# Substitutions in a minibinder against a bacterial SH3 domain-containing protein

The binder covers a patch of strands and loops where the two ends of a bacterial SH3 domain-containing protein lie together with a short stretch from the middle of its chain. This surface offers hydrophobic side chains, exposed backbone groups and several positive charges. The binder, a 70-residue minibinder, meets it with its second and third helices. All structures and binding changes described here are computed predictions, not measurements.

Target sequence: MKFIAIRQHRSEFPNPITFQKGTYLNIGEKYLGENNWDHWFFCTVEGQSGGWVPEQIIDRVDENSGYALENYTAKELEVNAGDELKVDQSLNGWMWCTRIQDGESGWVPENLLVQKLK

Starting binder sequence: SLREVLRKVAAEVEEALEDGEEDRAIRLLRKFNKLANEDEDNNGPSKEDVEFYNELFEYLLEKALDVFRQ

Predicted starting complex, target first:
Amino acid sequence: MKFIAIRQHRSEFPNPITFQKGTYLNIGEKYLGENNWDHWFFCTVEGQSGGWVPEQIIDRVDENSGYALENYTAKELEVNAGDELKVDQSLNGWMWCTRIQDGESGWVPENLLVQKLK
Amino acid sequence: SLREVLRKVAAEVEEALEDGEEDRAIRLLRKFNKLANEDEDNNGPSKEDVEFYNELFEYLLEKALDVFRQ
Repeated sequence: MKFIAIRQHRSEFPNPITFQKGTYLNIGEKYLGENNWDHWFFCTVEGQSGGWVPEQIIDRVDENSGYALENYTAKELEVNAGDELKVDQSLNGWMWCTRIQDGESGWVPENLLVQKLK
Repeated sequence: SLREVLRKVAAEVEEALEDGEEDRAIRLLRKFNKLANEDEDNNGPSKEDVEFYNELFEYLLEKALDVFRQ
């Protein structure tokens, strides 16, 4: 599906948490912000400063621990207004996008995206 | 009619852009697309209607991007 970024997006996390399926996760706080982003948990893995992980990929063992169900990165795609994007996945208010111009991929808030008319 | 609804939404987009209400303008653009892309039970839009919707949308998109690319 082809989308346009209407407004720019900049990442606040220069070192996105990244891990493979089966990685042990230390599970922290649930995101409690204003948007429909309340299915995200702040996790850490050994050797990384941590990041937000969607509940759907966590096999929770107890309140603070679990294992990754899939390979995952919290990498965000920084976009400018007018960037054309292919959307592969939508999860908890964010879309995994690939920029058509350069093939770079990452998460983008869906609120910034408008689907092109067919 | 859907044309009348979409013209009204388009006018609201332009108003939001003129007023500097960026979040509202984006929400209205998304609303325009949602309405224009919805399947109608038994009465989908004609080819002429689709062309009208696309031209109006491209006009609105260009105006919005002119504002947001600063």

On helix 2 of the starting binder, E22 and D23 form salt bridges with target R7, and I26 rests on target I6 and R7. Binder R30 and N33 hydrogen-bond to the backbone near the target's C-terminus. From helix 3, F57 lies against target V114 and L117, L61 against target I4, and L65, F68 and R69 together cover target I6, A81 and G82. Each variant is made from, and compared with, the working design, meaning the best design up to that point.

## L29I+F68R

With L29I+F68R, predicted binding deteriorates sharply relative to the working design. Binder L29, on helix 2, originally grazes target I6 and V114, while F68, on helix 3, packs against target I6. The variant cannot be placed reliably, so its contacts are unknown. Putting a charge where an aromatic ring covers a hydrophobic residue is a plausible cost, although the β-branched isoleucine may also contribute.

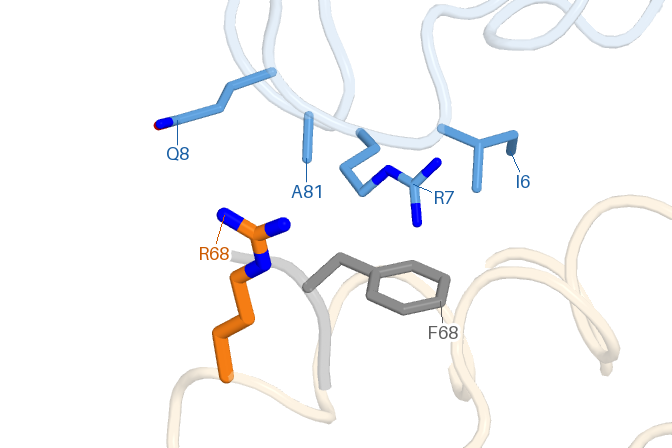
F68R is shown with the variant laid onto the earlier design's pose, the old side chain in gray, the new one in orange and target I6, R7, Q8 and A81 in blue. Dashes in these pictures mark polar contacts in a single prediction; the text goes by what most predictions agree on, which may be fewer bonds.

## E22K+R69A

After E22K+R69A, the binder is expected to bind more loosely. Lysine puts a like charge where E22 pairs with target R7, and alanine removes most of the side chain that R69 lays against target A81. No dependable pose emerges, and either change could be responsible.

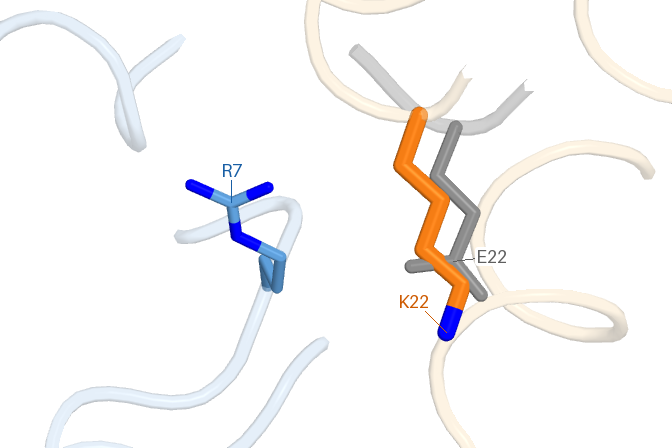
E22K is shown beside target R7.

## I26Y+Y53Q

For the I26Y+Y53Q variant, the modelled interface binds worse. Binder I26 sits on target I6 and R7, whereas Y53, on helix 3, only brushes target L117. Tyrosine may be too bulky for position 26, but the variant's placement is uncertain and the two effects cannot be separated.

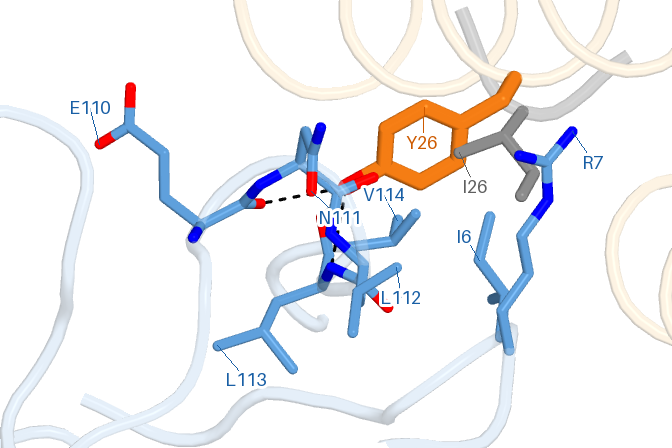
I26Y is shown among target I6, R7 and E110 through V114.

## D49S

The binder with D49S roughly matches the working design in predicted binding. Neither aspartate nor serine at this helix 3 position keeps a contact with the target, which probably explains why removing the charge matters little. The substitution is not carried forward.

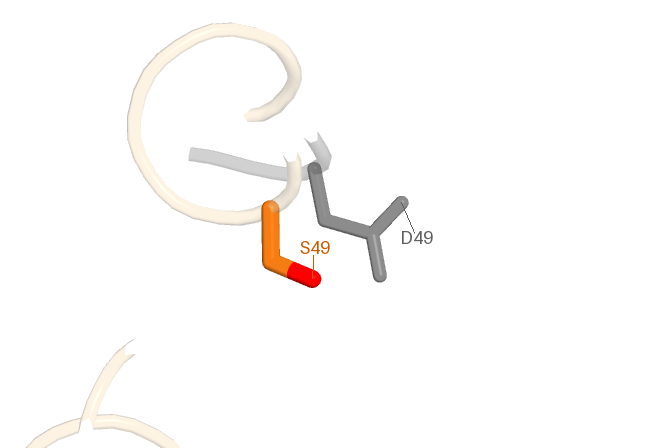
D49S is shown with no target residue near enough to be drawn.

## R30Y+N54L

With R30Y+N54L, computed binding deteriorates. Binder R30 hydrogen-bonds to the backbone of target E110 and L113 and leans on target N111, while N54, on helix 3, lightly touches target L117 and K118. The variant has no well-defined pose. A rigid tyrosine ring seems unlikely to reproduce those hydrogen bonds, though N54L may share the blame.

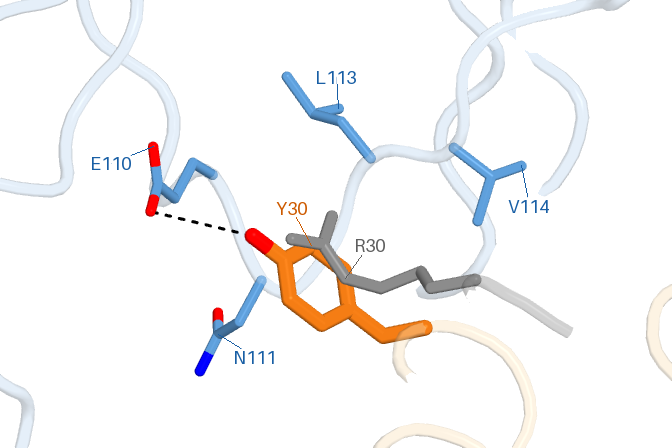
R30Y is shown with target E110, N111, L113 and V114.

## R30V+R69E

After R30V+R69E, the binder is predicted to bind far more loosely. The valine side chain cannot hydrogen-bond to the target backbone as R30 does, and glutamate reverses the charge of the residue resting on target A81. Disturbing both helices at once may account for the large loss, but there is no trustworthy pose to confirm it.

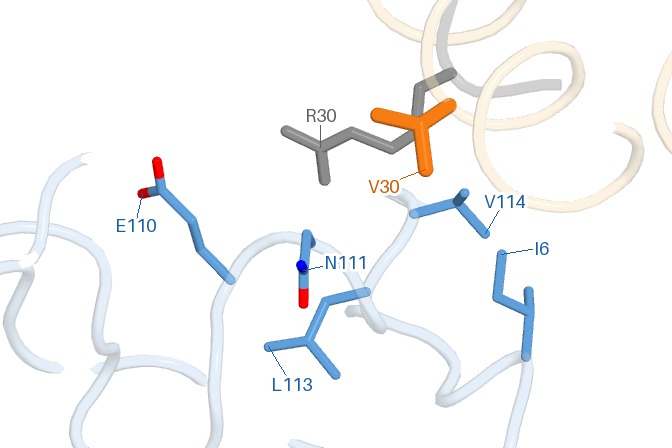
R30V is shown with target I6, E110, N111, L113 and V114.

## R30P+A36T

For the R30P+A36T variant, the interface is predicted to bind worse. Proline lacks the groups with which R30 bonds to target E110 and L113, and it tends to distort helices. Farther along helix 2, threonine adds a branched side chain where A36 just reaches target L117. Both are possible costs, since the new arrangement is unresolved.

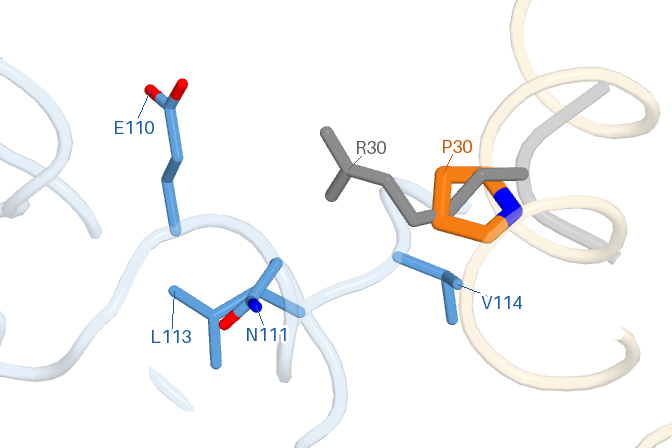
R30P is shown near target E110, N111, L113 and V114.

## R30P+L65F

The binder with R30P+L65F is expected to underperform the working design by a wide margin. Proline again replaces a hydrogen-bonding arginine, and phenylalanine enlarges the leucine that lies on target A81 and G82. The complex cannot be modelled with confidence. The loss exceeds that with R30P+A36T, which hints that the ring adds a penalty without isolating it.

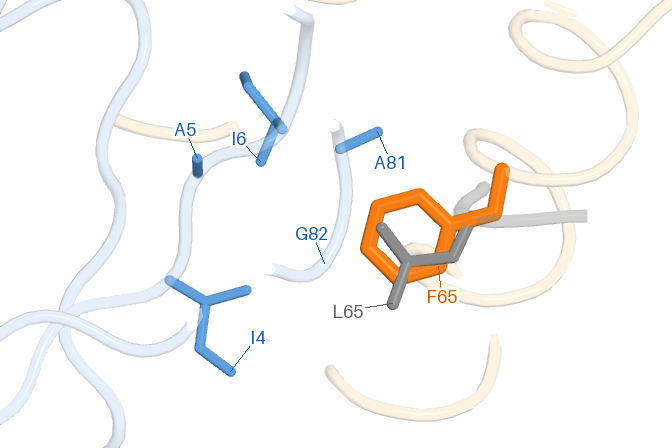
L65F is shown with target I4, A5, I6, A81 and G82.

## L65Y

With L65Y alone, predicted binding deteriorates. Binder L65 fits against target A81 and G82, small residues that let it approach the backbone closely. Tyrosine yields no reliable pose, but a reasonable inference is that this spot accommodates an aliphatic side chain better than a larger aromatic one, in keeping with the variant containing L65F.

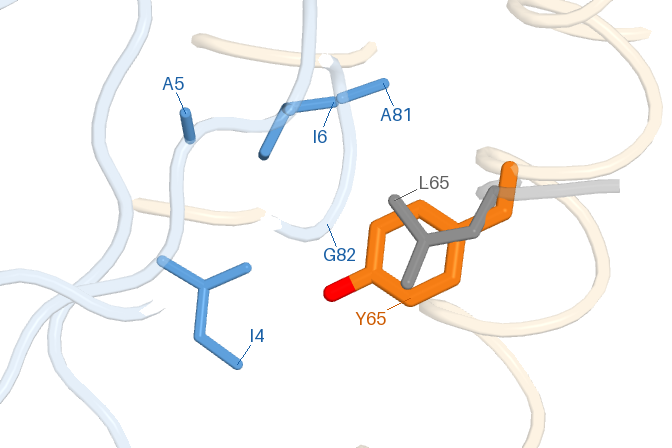
L65Y is shown with target I4, A5, I6, A81 and G82.

## N37F+F68W

After N37F+F68W, the binder is expected to bind more loosely. Binder N37, on helix 2, skims target L117 and K118, and F68 covers target I6. Both replacements add bulk and could crowd the interface, though without a settled pose the contacts cannot show which matters.

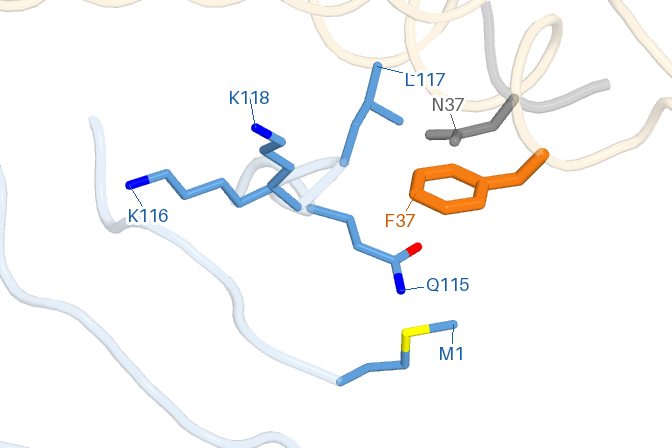
N37F is shown with target M1 and Q115 through K118.

## E22G+R30Q

For the E22G+R30Q variant, the modelled interface binds better. Glycine gives up the salt bridge and scarcely reaches target R7. Glutamine keeps the hydrogen bonds to the backbone of target E110 and L113, although it no longer packs against target N111. Elsewhere, binder L29 settles onto target V114, and binder F68 onto target R7.

A shorter, neutral hydrogen-bond donor may let the helices seat more closely, but neither substitution can be credited alone. Both are carried forward into the working design.

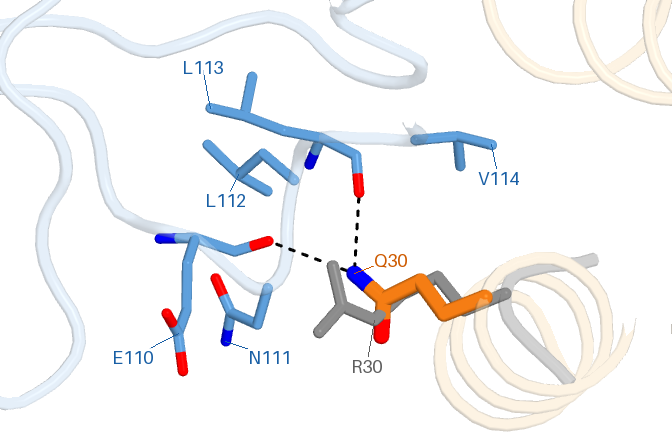
R30Q is shown against target E110 through V114.

## G22W+I26L

The binder with G22W+I26L falls far short of the working design in predicted binding. Tryptophan packs against target R7, which glycine hardly touches, and leucine meets target I6 and R7 just as isoleucine does. These contacts do not explain the loss. The bulk of the indole or the altered branching at position 26 may spoil the fit.

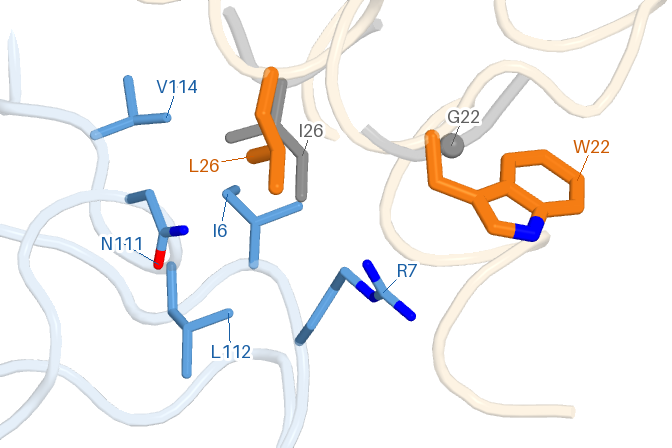
G22W and I26L are shown with target I6, R7, N111, L112 and V114.

## D23W+Q30V

With D23W+Q30V, computed binding deteriorates greatly. Binder D23 supplies the remaining salt bridge to target R7, and Q30 bonds to the backbone of target E110 and L113. Neither new side chain can take over its predecessor's role, and the variant finds no convincing placement. The combined loss of these polar anchors is a likely cause.

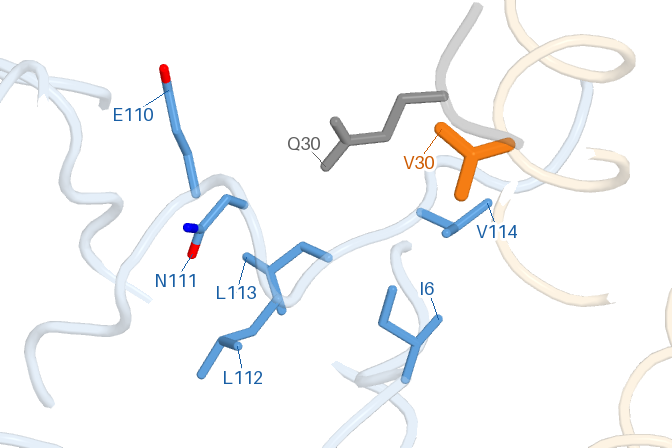
Q30V is shown with target I6 and E110 through V114.

## E40I

After E40I, the binder is predicted to bind tighter. Glutamate at this helix 2 position has no lasting target contact, and isoleucine only grazes target K118. The larger changes lie elsewhere: binder I26, N33 and N37 gain packing against target L112, V114 and L117, respectively, while binder L29 loses its packing on target V114. The benefit therefore seems indirect, perhaps a small shift in how helix 2 sits. E40I joins the working design.

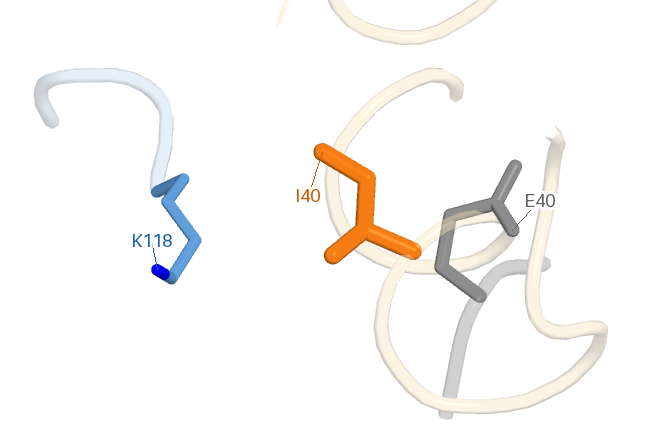
E40I is shown beside target K118.

## Q30H

For the Q30H variant, the computed interface binds worse. Histidine hydrogen-bonds to the backbone of target N111, in place of glutamine's bonds to target E110 and L113. The packing just gained by binder I26, N33 and N37 also disappears. Hydrogen bonding alone thus appears insufficient, and the ring may present its donor in a geometry that unsettles the helix.

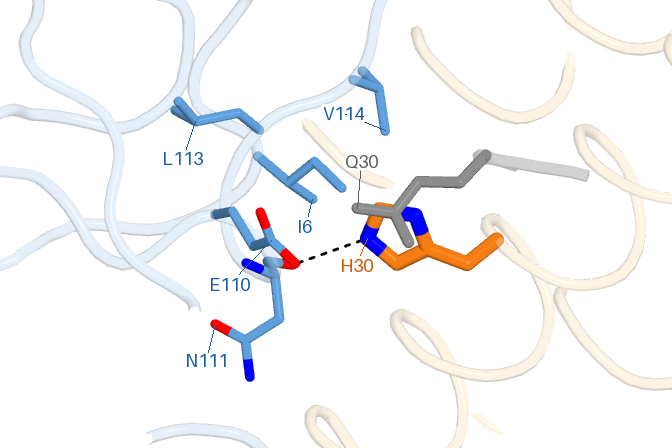
Q30H is shown with target I6, E110, N111, L113 and V114.

## N33S+D66P

The binder with N33S+D66P is predicted to outbind the working design. Serine keeps asparagine's hydrogen bond to the backbone of target Q115 but gives up its packing on target V114 and L117, while binder L29 now packs against target I6 and V114. Position 66, on helix 3, has no persistent target contact before or after.

The smaller serine may allow L29 to approach, although proline could also act by reshaping the end of helix 3. Both substitutions are carried forward.

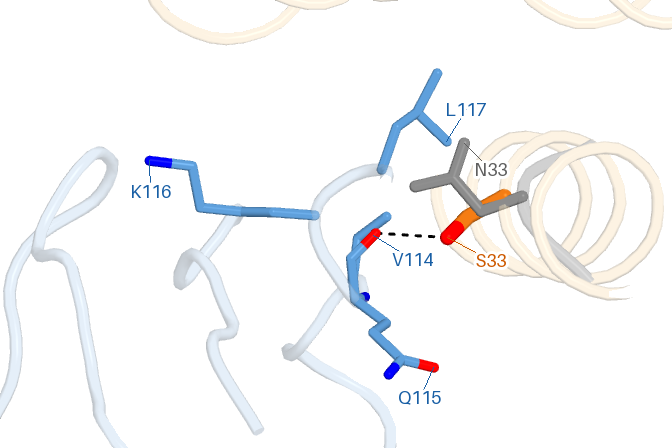
N33S is shown with target V114 through L117.

## Q30Y

With Q30Y, predicted binding deteriorates relative to the working design. Binder Q30 at this stage both hydrogen-bonds to the backbone of target E110 and L113 and rests on target V114. Tyrosine retains only the packing, which suggests that the hydrogen bonds are an important part of what this position contributes.

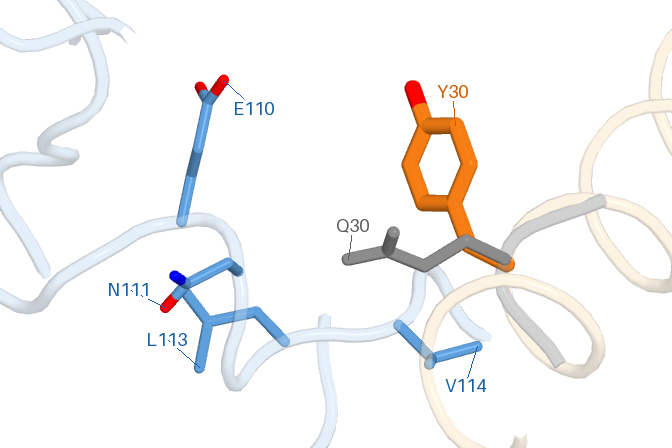
Q30Y is shown with target E110, N111, L113 and V114.

## K31Q+G44N

After K31Q+G44N, the binder is expected to bind much as before. Position 31 lies on helix 2 and position 44 in a loop, and neither engages the target consistently with its old or new residue. That probably explains the neutral result, and the pair is not kept.

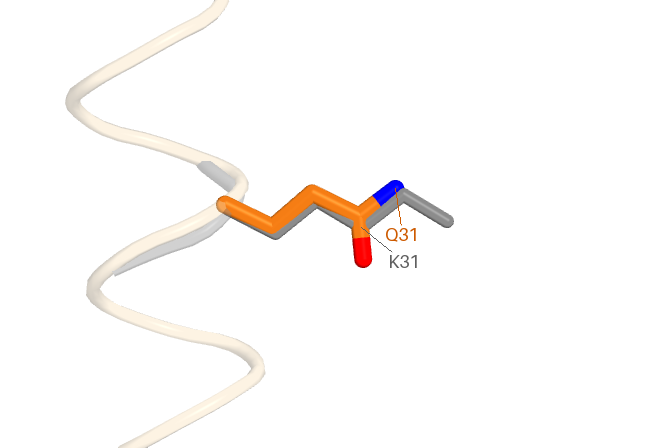
K31Q is shown with no target residue within drawing distance.

## The resulting design

The best design overall carries E22G+R30Q+N33S+E40I+D66P. It is predicted to bind far better than the starting binder, and its interface is modelled with confidence.

Final binder sequence: SLREVLRKVAAEVEEALEDGEGDRAIRLLQKFSKLANEDIDNNGPSKEDVEFYNELFEYLLEKALPVFRQ

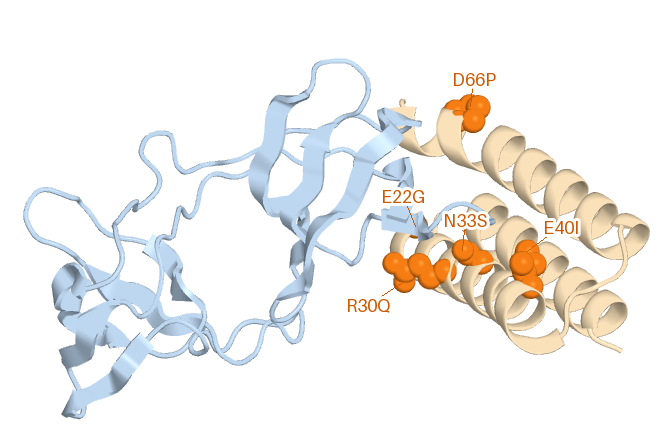
The whole final complex is shown with the target in pale blue, the binder in pale orange and the side chains that differ from the start as orange spheres.

## What this target wants from a binder

The predictions favor a helix 2 that lines the target's C-terminal backbone with neutral polar side chains. Binder Q30 bonds to target E110 and L113, S33 to target Q115, and N37 to target K116 and K118. The evidence is clearest at position 30, where glutamine outperforms histidine and tyrosine in single substitutions. Acidic residues flank this row, with binder D23 pairing with target R7 and binder D41 with target K118. A further salt bridge from position 22 appears dispensable, and isoleucine is preferred to glutamate at position 40.

Alongside these polar contacts, the predictions favor closely fitted hydrophobic side chains. Binder I26, L29 and F68 gather around target I6, F57 covers target V114, K116 and L117, L61 meets target I4, and L65 lies over target I6, A81 and G82. At the margins, binder A36 and N54 touch target L117, and binder R69 bonds to the backbone of target A81.

The predictions argue against an aromatic residue at binder position 65 and against losing the backbone hydrogen bonds from position 30. More tentatively, because the evidence comes from paired substitutions, they discourage large aromatics at binder positions 22, 23, 26 and 37, lysine at 22, and arginine or tryptophan in place of F68.